The target was the tail terminator from Paraburkholderia.

Target sequence: MTTPFDDVLDAFEQAARSVPGFNGHAWVEREEKIDREEMPAALILPGEMVPVDLGGDTTAMNFIVKVLVFIGGERPSRRFYPLAADLHQELTWNVALQRLLAELPAPAMGEAEYDNHDGFTGIFQIRYALRLPVERSNISQPA

Starting nanobody binder, numbered sequentially along the chain: QVQLQESGGGLVQAGGSLRLSCAASGNISSDDDMGWYRQAPGKEREFVAAIYGRRYIDYADSVKGRFTISRDNAKNTVYLQMNSLKPEDTAVYYCASKDNDYWGQGTQVTVSS

The two are predicted to dock like this:
């Protein structure tokens, strides 16, 4: 049995794998180092979770999903923006996310760039703030 | 504001070991992406190791197999275990929260031959 949080992460993975530019290279919490040959690639990570009381028998969680986009080669910033746009489109129309979330996914903040100092890899973060309704008596099930 | 506090640096002979700690406070989440960087005198700061989320770990080639990054989420602390130290590892070591671009003050590691 998966939790609603795991289902959201899996849906992000599915959406990212549907972006042609990732060529299927997207993973939730992958442990193995992402090789240059797998780039551009997406790494999907959970972030903070904060409970929110909606009243009645329903509560919600504010839940952050982080997507790290790994881009090898020259001009990584120019190559990032089309990937980010395609990812957002895939997330917007993802049926599983539409069933799980109170509202469509939207970026909570702009991208951030990490520097890994190998000279040819850019790592870019996109954060999504989501609201996931769950029942008060069973936090592991959707409302 | 948020603080990162490094500790565990010092003087050690080549072949020795040290364990660096980075205690996080304030708004730094136990799920934040965390890293270790170092800067030797007259050189640019370089990447050493990072942990992204809970499980994705990356090392610089120069330290792979000798250094180990880990985290203790209950203590909100990240560690760098440094084994088989070489004089070339001499540097100031910095802890960073990569999510929010926060940096510690650094801790000196000196490896004597």
């Amino acid at each position: 049995m998966t939790t609603p949080f795991d289902d959201v992460l899996d849906a992000f993975e599915q959406a990212a794998r549907s972006v042609p530019g990732f060529n299927g290279h997207a993973w939730v919490e992958r442990e193995e180092k992402i090789d240059r040959e797998e780039m551009p690639a997406a790494l999907i990570l959970p972030g903070e979770m904060v409970p929110v009381d909606l009243g009645g028998d329903t509560t919600a969680m504010n839940f952050i999903v982080k997507v790290l986009v790994f881009i090898g080669g020259e001009r990584p910033s120019r190559r990032f923006y089309p990937l980010a746009a395609d990812l957002h489109q895939e997330l917007t129309w993802n049926v599983a996310l539409q069933r799980l979330l109170a509202e469509l996914p939207a970026p909570a903040m702009g991208e951030a760039e990490y520097d890994n100092h190998d000279g040819f890899t850019g790592i870019f973060q996109i954060r999504y703030a989501l609201r996931l309704p769950v029942e008060r008596s069973n936090i592991s099930q959707p409302a | 504001q948020v603080q990162l506090q490094e500790s565990g640096g010092g003087l050690v002979q080549a072949g020795g070991s040290l364990r660096l700690s980075c205690a996080a406070s304030g708004n730094i989440s136990s799920d934040d992406d965390m890293g270790w960087y170092r800067q030797a005198p007259g050189k640019e700061r370089e990447f050493v190791a990072a942990i992204y989320g809970r499980r994705y770990i990356d090392y610089a080639d120069s330290v792979k197999g000798r250094f180990t990054i880990s985290r203790d989420n209950a203590k909100n602390t990240v560690y760098l275990q440094m084994n088989s130290l070489k004089p070339e590892d001499t540097a100031v070591y910095y802890c960073a929260s990569k999510d929010n671009d926060y940096w510690g003050q650094g801790t000196q590691v000196t490896v004597s031959s």

All structures and binding effects described here came from computational prediction, not laboratory measurement.

## Step 1: Tyr52Asp, Asp58Gln

For Tyr52Asp with Asp58Gln, both in the binder's CDR2 loop, predicted binding was far lower than for the starting baseline. Tyr52 had rested against target Leu68 and Ile123, while Asp58 formed a salt bridge with target Lys33. The variant could not be placed reliably. Putting a charge beside hydrophobic residues and removing an ion pair could each have contributed.

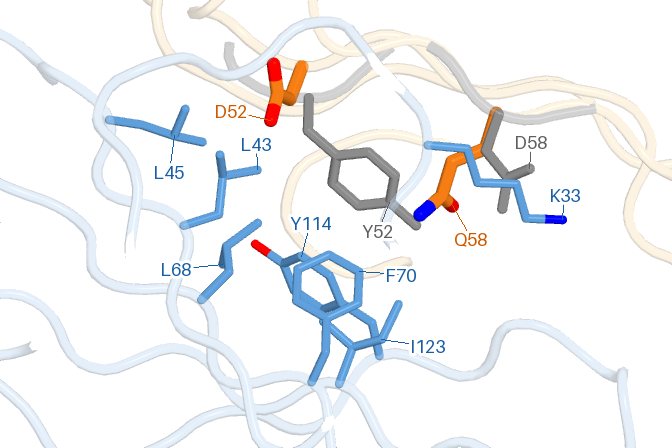
Tyr52Asp and Asp58Gln overlaid on the baseline pose, with old side chains gray, new ones orange, and target residues, including Lys33, Leu68 and Ile123, blue. The close-ups each come from a single predicted structure, whose polar contacts are dashed; some don't hold up in repeat predictions, and the text doesn't count them.

## Step 2: Lys98Leu

When the binder took on Lys98Leu in CDR3, the result was a predicted improvement in binding. Lysine had only grazed target Asp115, whereas leucine lay against target Tyr114, suggesting that the ring offered a useful nonpolar surface. Binder Asp99 also gained a hydrogen bond to target Gln125, although binder Asp101 came near the similarly charged Asp115. This became the baseline.

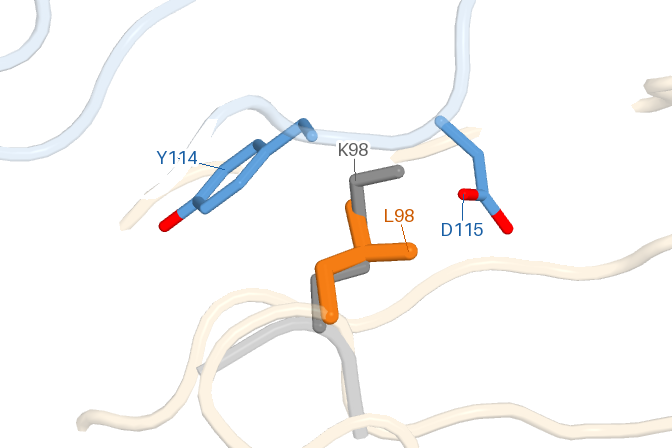
Lys98Leu beside target Tyr114 and Asp115.

## Step 3: Tyr56Thr

The Tyr56Thr variant showed far poorer modelled binding. This CDR2 tyrosine had contacted target Glu32, Lys33, Ile34, Leu43 and Phe70 and hydrogen-bonded to the Ile34 backbone. No dependable pose emerged with threonine, which was probably too short to span that surface.

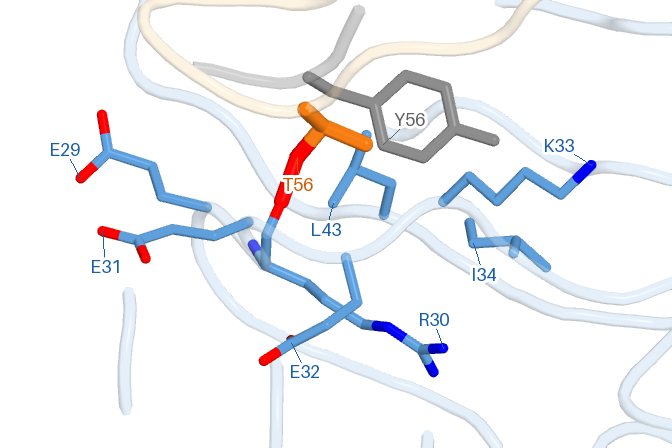
Tyr56Thr near target Glu32, Lys33, Ile34 and Leu43.

## Step 4: Leu98Pro

For Leu98Pro, computed binding was far below the baseline. Proline still touched target Tyr114, and only the like-charge approach of binder Asp101 to target Asp115 disappeared, so the contacts did not explain the drop. Proline's constrained backbone may have suited CDR3 poorly.

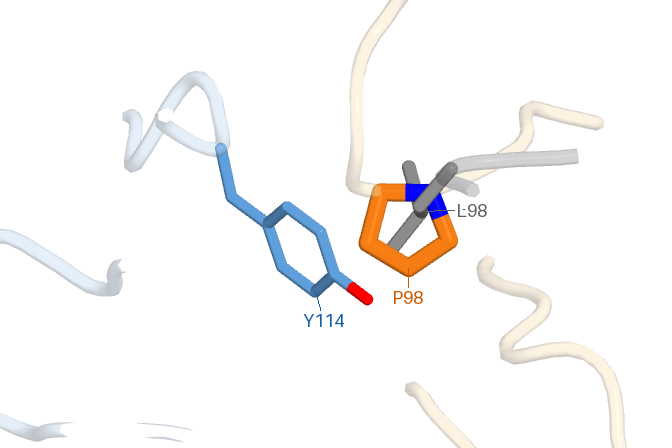
Leu98Pro next to target Tyr114.

## Step 5: Tyr52Trp

Giving the binder Tyr52Trp brought a large predicted loss of binding. Tryptophan kept tyrosine's contacts with target Leu68, Tyr114 and Ile123. However, binder Asp33 lost its packing and hydrogen bond with Tyr114, and binder Asp99 lost its hydrogen bond to target Gln125. The larger ring may have unsettled these neighbours.

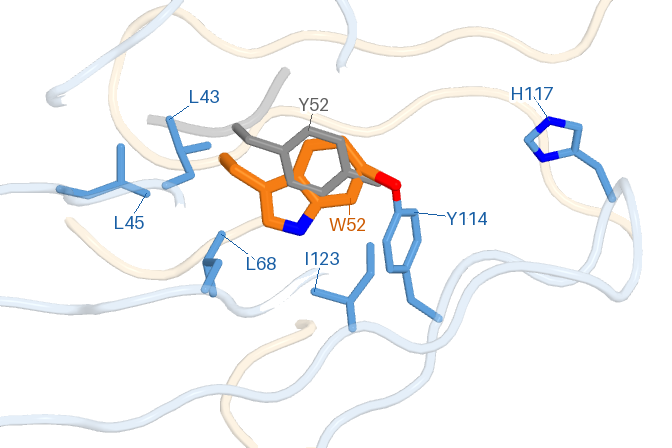
Tyr52Trp among target Leu68, Tyr114 and Ile123.

## Step 6: Asp31Phe, Tyr52Ile, Arg55Phe

The Asp31Phe, Tyr52Ile and Arg55Phe variant showed much poorer predicted binding. In CDR1, Asp31 had touched target Gly47 and made a backbone hydrogen bond to target Lys66. In CDR2, Tyr52 had covered the hydrophobic patch and Arg55 had met target Glu31. The new placement was uncertain, and no single swap could be blamed.

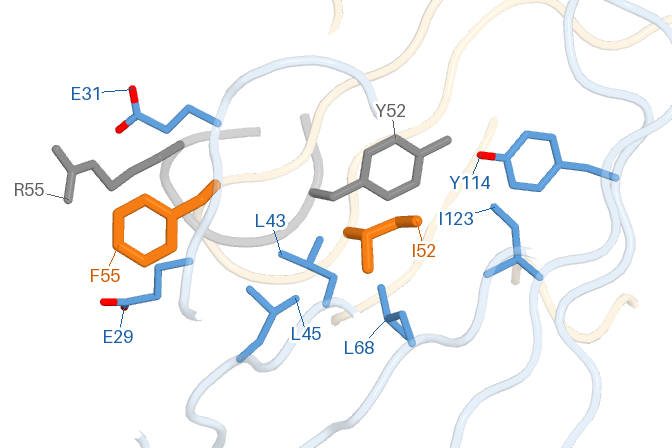
Tyr52Ile and Arg55Phe near target Glu31, Leu68, Tyr114 and Ile123.

## Step 7: Asp99Tyr

For Asp99Tyr in CDR3, modelled binding was much lower, with no trustworthy pose. Aspartate had formed a salt bridge with target Lys66 and a hydrogen bond with target Gln125. A bulky, neutral ring presumably could not replace a compact negative charge there.

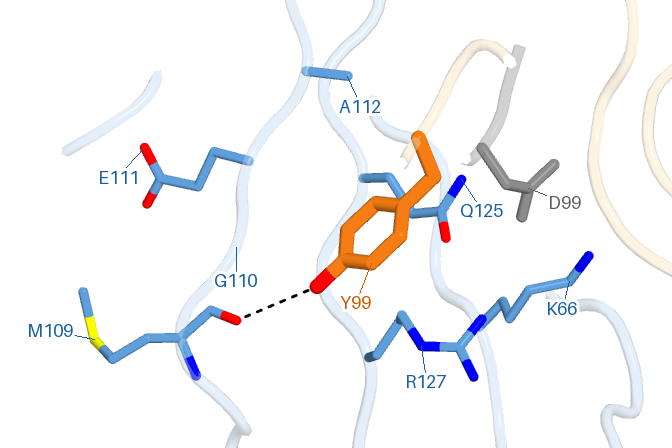
Asp99Tyr near target Lys66, Gln125 and Arg127.

## Step 8: Tyr56Asn, Leu98Phe

Introducing Tyr56Asn and Leu98Phe resulted in a large loss of computed binding and left the complex uncertain. Tyr56 had spanned target Ile34, Leu43 and Phe70, and Leu98 had met target Tyr114. Shrinking residue 56 echoed step 3, but phenylalanine's own effect could not be separated.

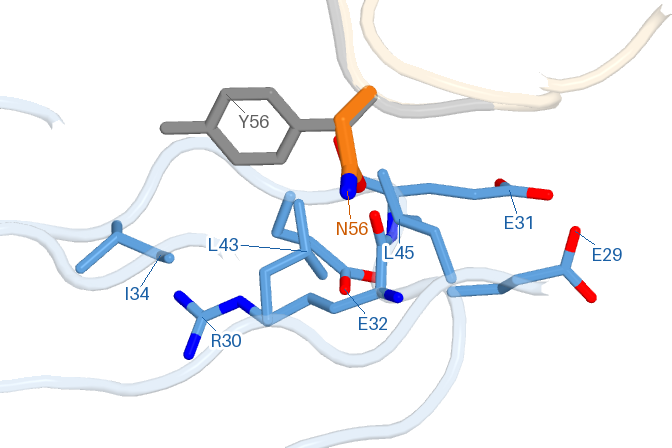
Tyr56Asn overlaid on the baseline pose near target Glu32, Ile34 and Leu43.

## Step 9: Arg54Glu, Leu98Lys

The variant carrying Arg54Glu and Leu98Lys showed far poorer predicted binding and no settled placement. Arg54 in CDR2 had lightly brushed target Glu29, which might repel a glutamate. Leu98Lys undid step 2, removing the leucine that lay against target Tyr114.

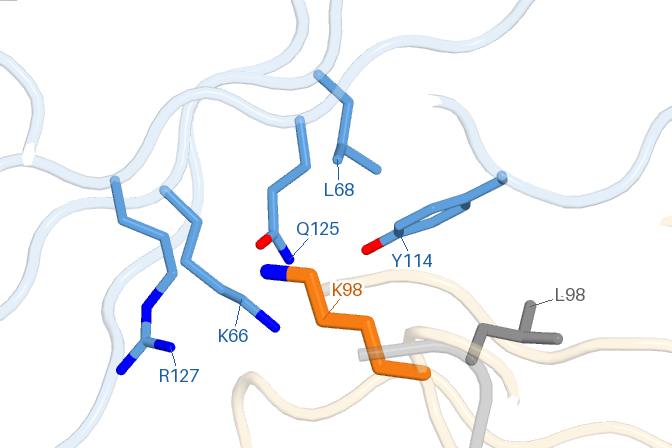
Leu98Lys overlaid on the baseline pose near target Lys66, Leu68 and Tyr114.

## Step 10: Asp31Thr, Asp33Ser, Asp58Arg

For Asp31Thr, Asp33Ser and Asp58Arg together, expected binding was far lower, and the pose was unreliable. Asp31 had touched target Gly47. Asp33 in CDR1 had paired with target Lys66 and hydrogen-bonded to target Tyr114, while Asp58 did likewise with target Lys33 and His117. Removing both salt bridges and setting arginine beside a lysine plausibly spoiled the charge match.

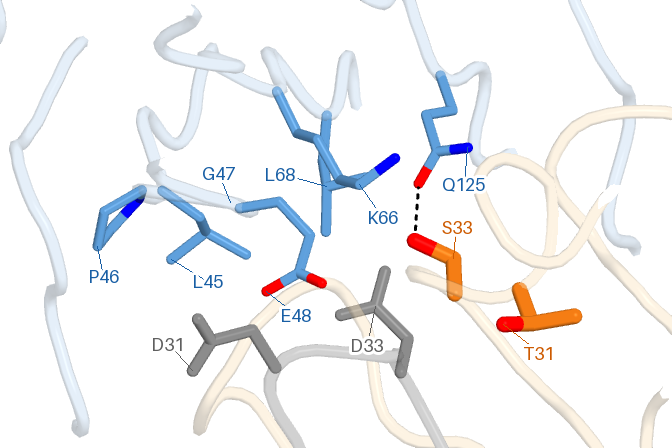
Asp33Ser and Asp31Thr near target Gly47, Glu48 and Lys66.

## Step 11: Asp32Val, Tyr52Ala, Tyr56Met

When the binder took on Asp32Val, Tyr52Ala and Tyr56Met, predicted binding fell sharply, with no convincing pose. Asp32 in CDR1 had scarcely reached target Lys66, but the tyrosines had covered target Leu43, Leu68, Phe70 and Ile123. Losing both rings was a likely, though unisolated, cause.

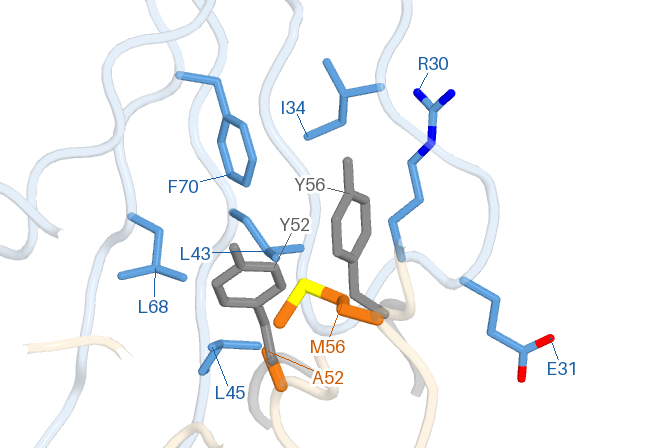
Tyr56Met and Tyr52Ala overlaid on the baseline pose near target Ile34, Leu43, Leu68 and Phe70.

## Step 12: Asp31Ile, Arg55Ser, Asp58Ala

The Asp31Ile, Arg55Ser and Asp58Ala variant showed much poorer computed binding and could not be positioned with confidence. The old residues had contacted target Gly47, Glu31 and Lys33, respectively. Serine and alanine probably lacked the reach and charge to engage the latter two. The step 2 design remained the baseline.

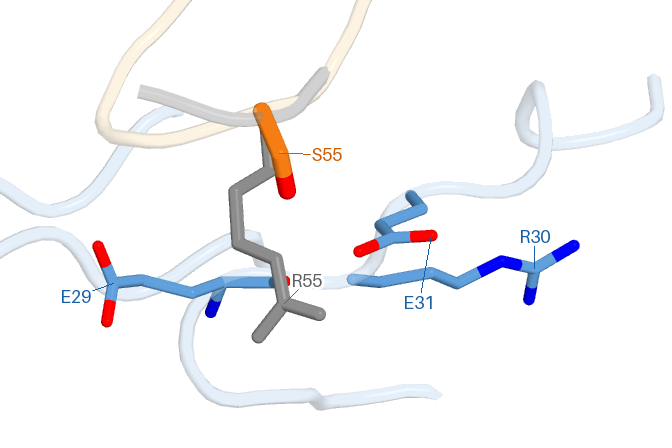
Arg55Ser overlaid on the baseline pose near target Glu29, Arg30 and Glu31.

## Step 13: Asp32Ala, Ile57Met

For Asp32Ala with Ile57Met, predicted binding was higher. Residue 32 only skimmed target Lys66 before and after. In CDR2, Ile57 had grazed target Glu31, while methionine made no consistent contact. Binder Asp99 gained a hydrogen bond to target Tyr114, and binder Asp31 approached the similarly charged target Glu48. The benefit seemed indirect, and both swaps entered the baseline.

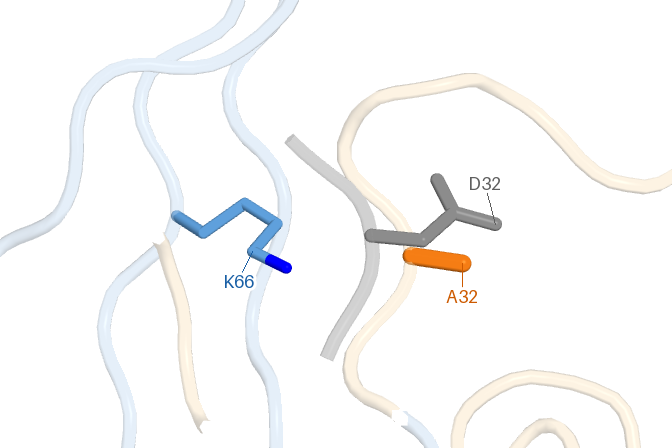
Asp32Ala beside target Lys66.

## Step 14: Asp31Thr

Adding Asp31Thr left modelled binding about unchanged. Threonine kept the contact with target Gly47 and the backbone hydrogen bond to target Lys66. It gave up a salt bridge to target Arg127, plus packing and a hydrogen bond at target Glu48, but also escaped that residue's like charge. Binder Tyr52 gained contact with target Phe70. These effects may have cancelled, and the baseline was retained.

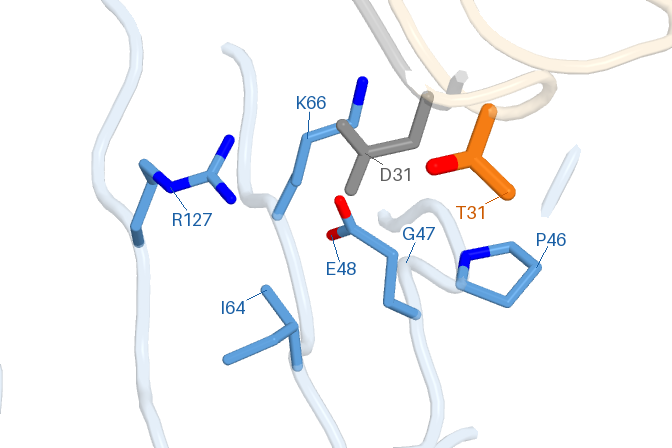
Asp31Thr near target Gly47, Glu48, Lys66 and Arg127.

## Step 15: Ala32Asp

The Ala32Asp variant showed poorer predicted binding and was not kept. Contact with target Lys66 stayed marginal. Binder Asp99 lost its hydrogen bond to target Tyr114, although binder Tyr52 gained one to target His117 and two like-charge approaches disappeared. Alanine was favored in this background, but the mixed contact changes did not establish why.

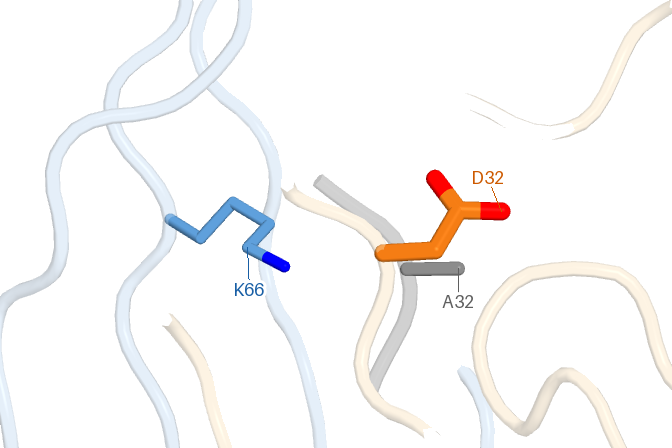
Ala32Asp next to target Lys66.

## Step 16: Asp31Thr, Ala32Asp, Arg55Lys

For Asp31Thr, Ala32Asp and Arg55Lys combined, computed binding was higher, and all three were carried forward. Thr31 again kept its contacts with target Gly47 and Lys66 while losing those with Glu48 and Arg127, and Asp32 stayed peripheral. Arg55 had touched target Glu29 and formed a salt bridge with target Glu31, whereas lysine simply rested against Glu31. Binder Tyr52 gained contact with target Phe70.

Separately, Asp31Thr had been neutral and Ala32Asp unfavorable. Arg55Lys was never tried alone, so the gain could have come from it or from the combination. The contacts did not settle this.

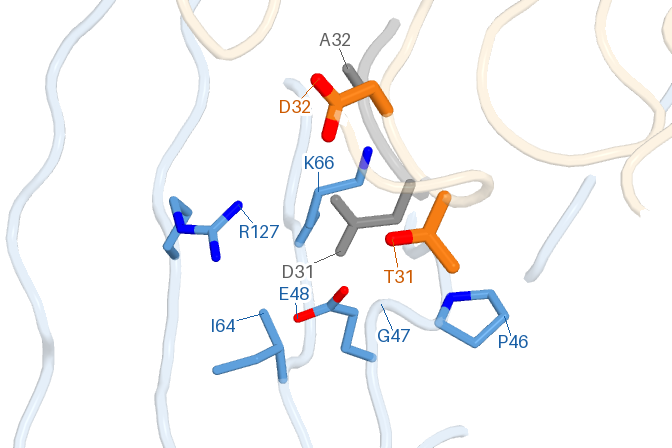
Asp31Thr and Ala32Asp near target Gly47, Glu48, Lys66 and Arg127.

## Final design

The step 16 design was the best overall, with a confidently modelled interface and far better predicted binding than the start. Its net swaps were Asp31Thr, Arg55Lys, Ile57Met and Lys98Leu.

Final sequence: QVQLQESGGGLVQAGGSLRLSCAASGNISSTDDMGWYRQAPGKEREFVAAIYGRKYMDYADSVKGRFTISRDNAKNTVYLQMNSLKPEDTAVYYCASLDNDYWGQGTQVTVSS

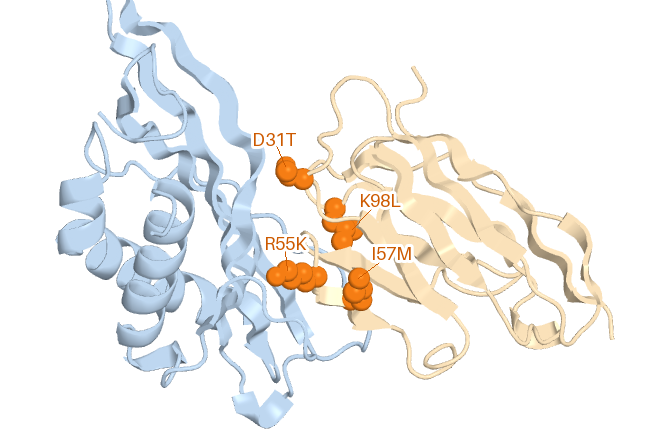
The whole final complex, with the target pale blue, the binder pale orange and side chains differing from the start as orange spheres.

## What the predictions favored

The predictions favored tyrosines at binder positions 52 and 56, covering target Ile34, Leu43, Leu68, Phe70 and Ile123, and leucine at 98 against target Tyr114. Around these, binder aspartates matched positive target residues: Asp33 with Lys66, Asp58 with Lys33, and Asp99 with Lys66 and Arg127. Positively charged binder residues 54 and 55 faced target Glu29 and Glu31. Binder position 31 accepted aspartate or threonine, while the choice at 32 was unresolved in the final background.

The clearest swaps to avoid were threonine at 56, tryptophan at 52, proline at 98 and tyrosine at 99. Combinations that removed Tyr52, Tyr56, Asp33 or Asp58 from the binder also fared badly in the predictions.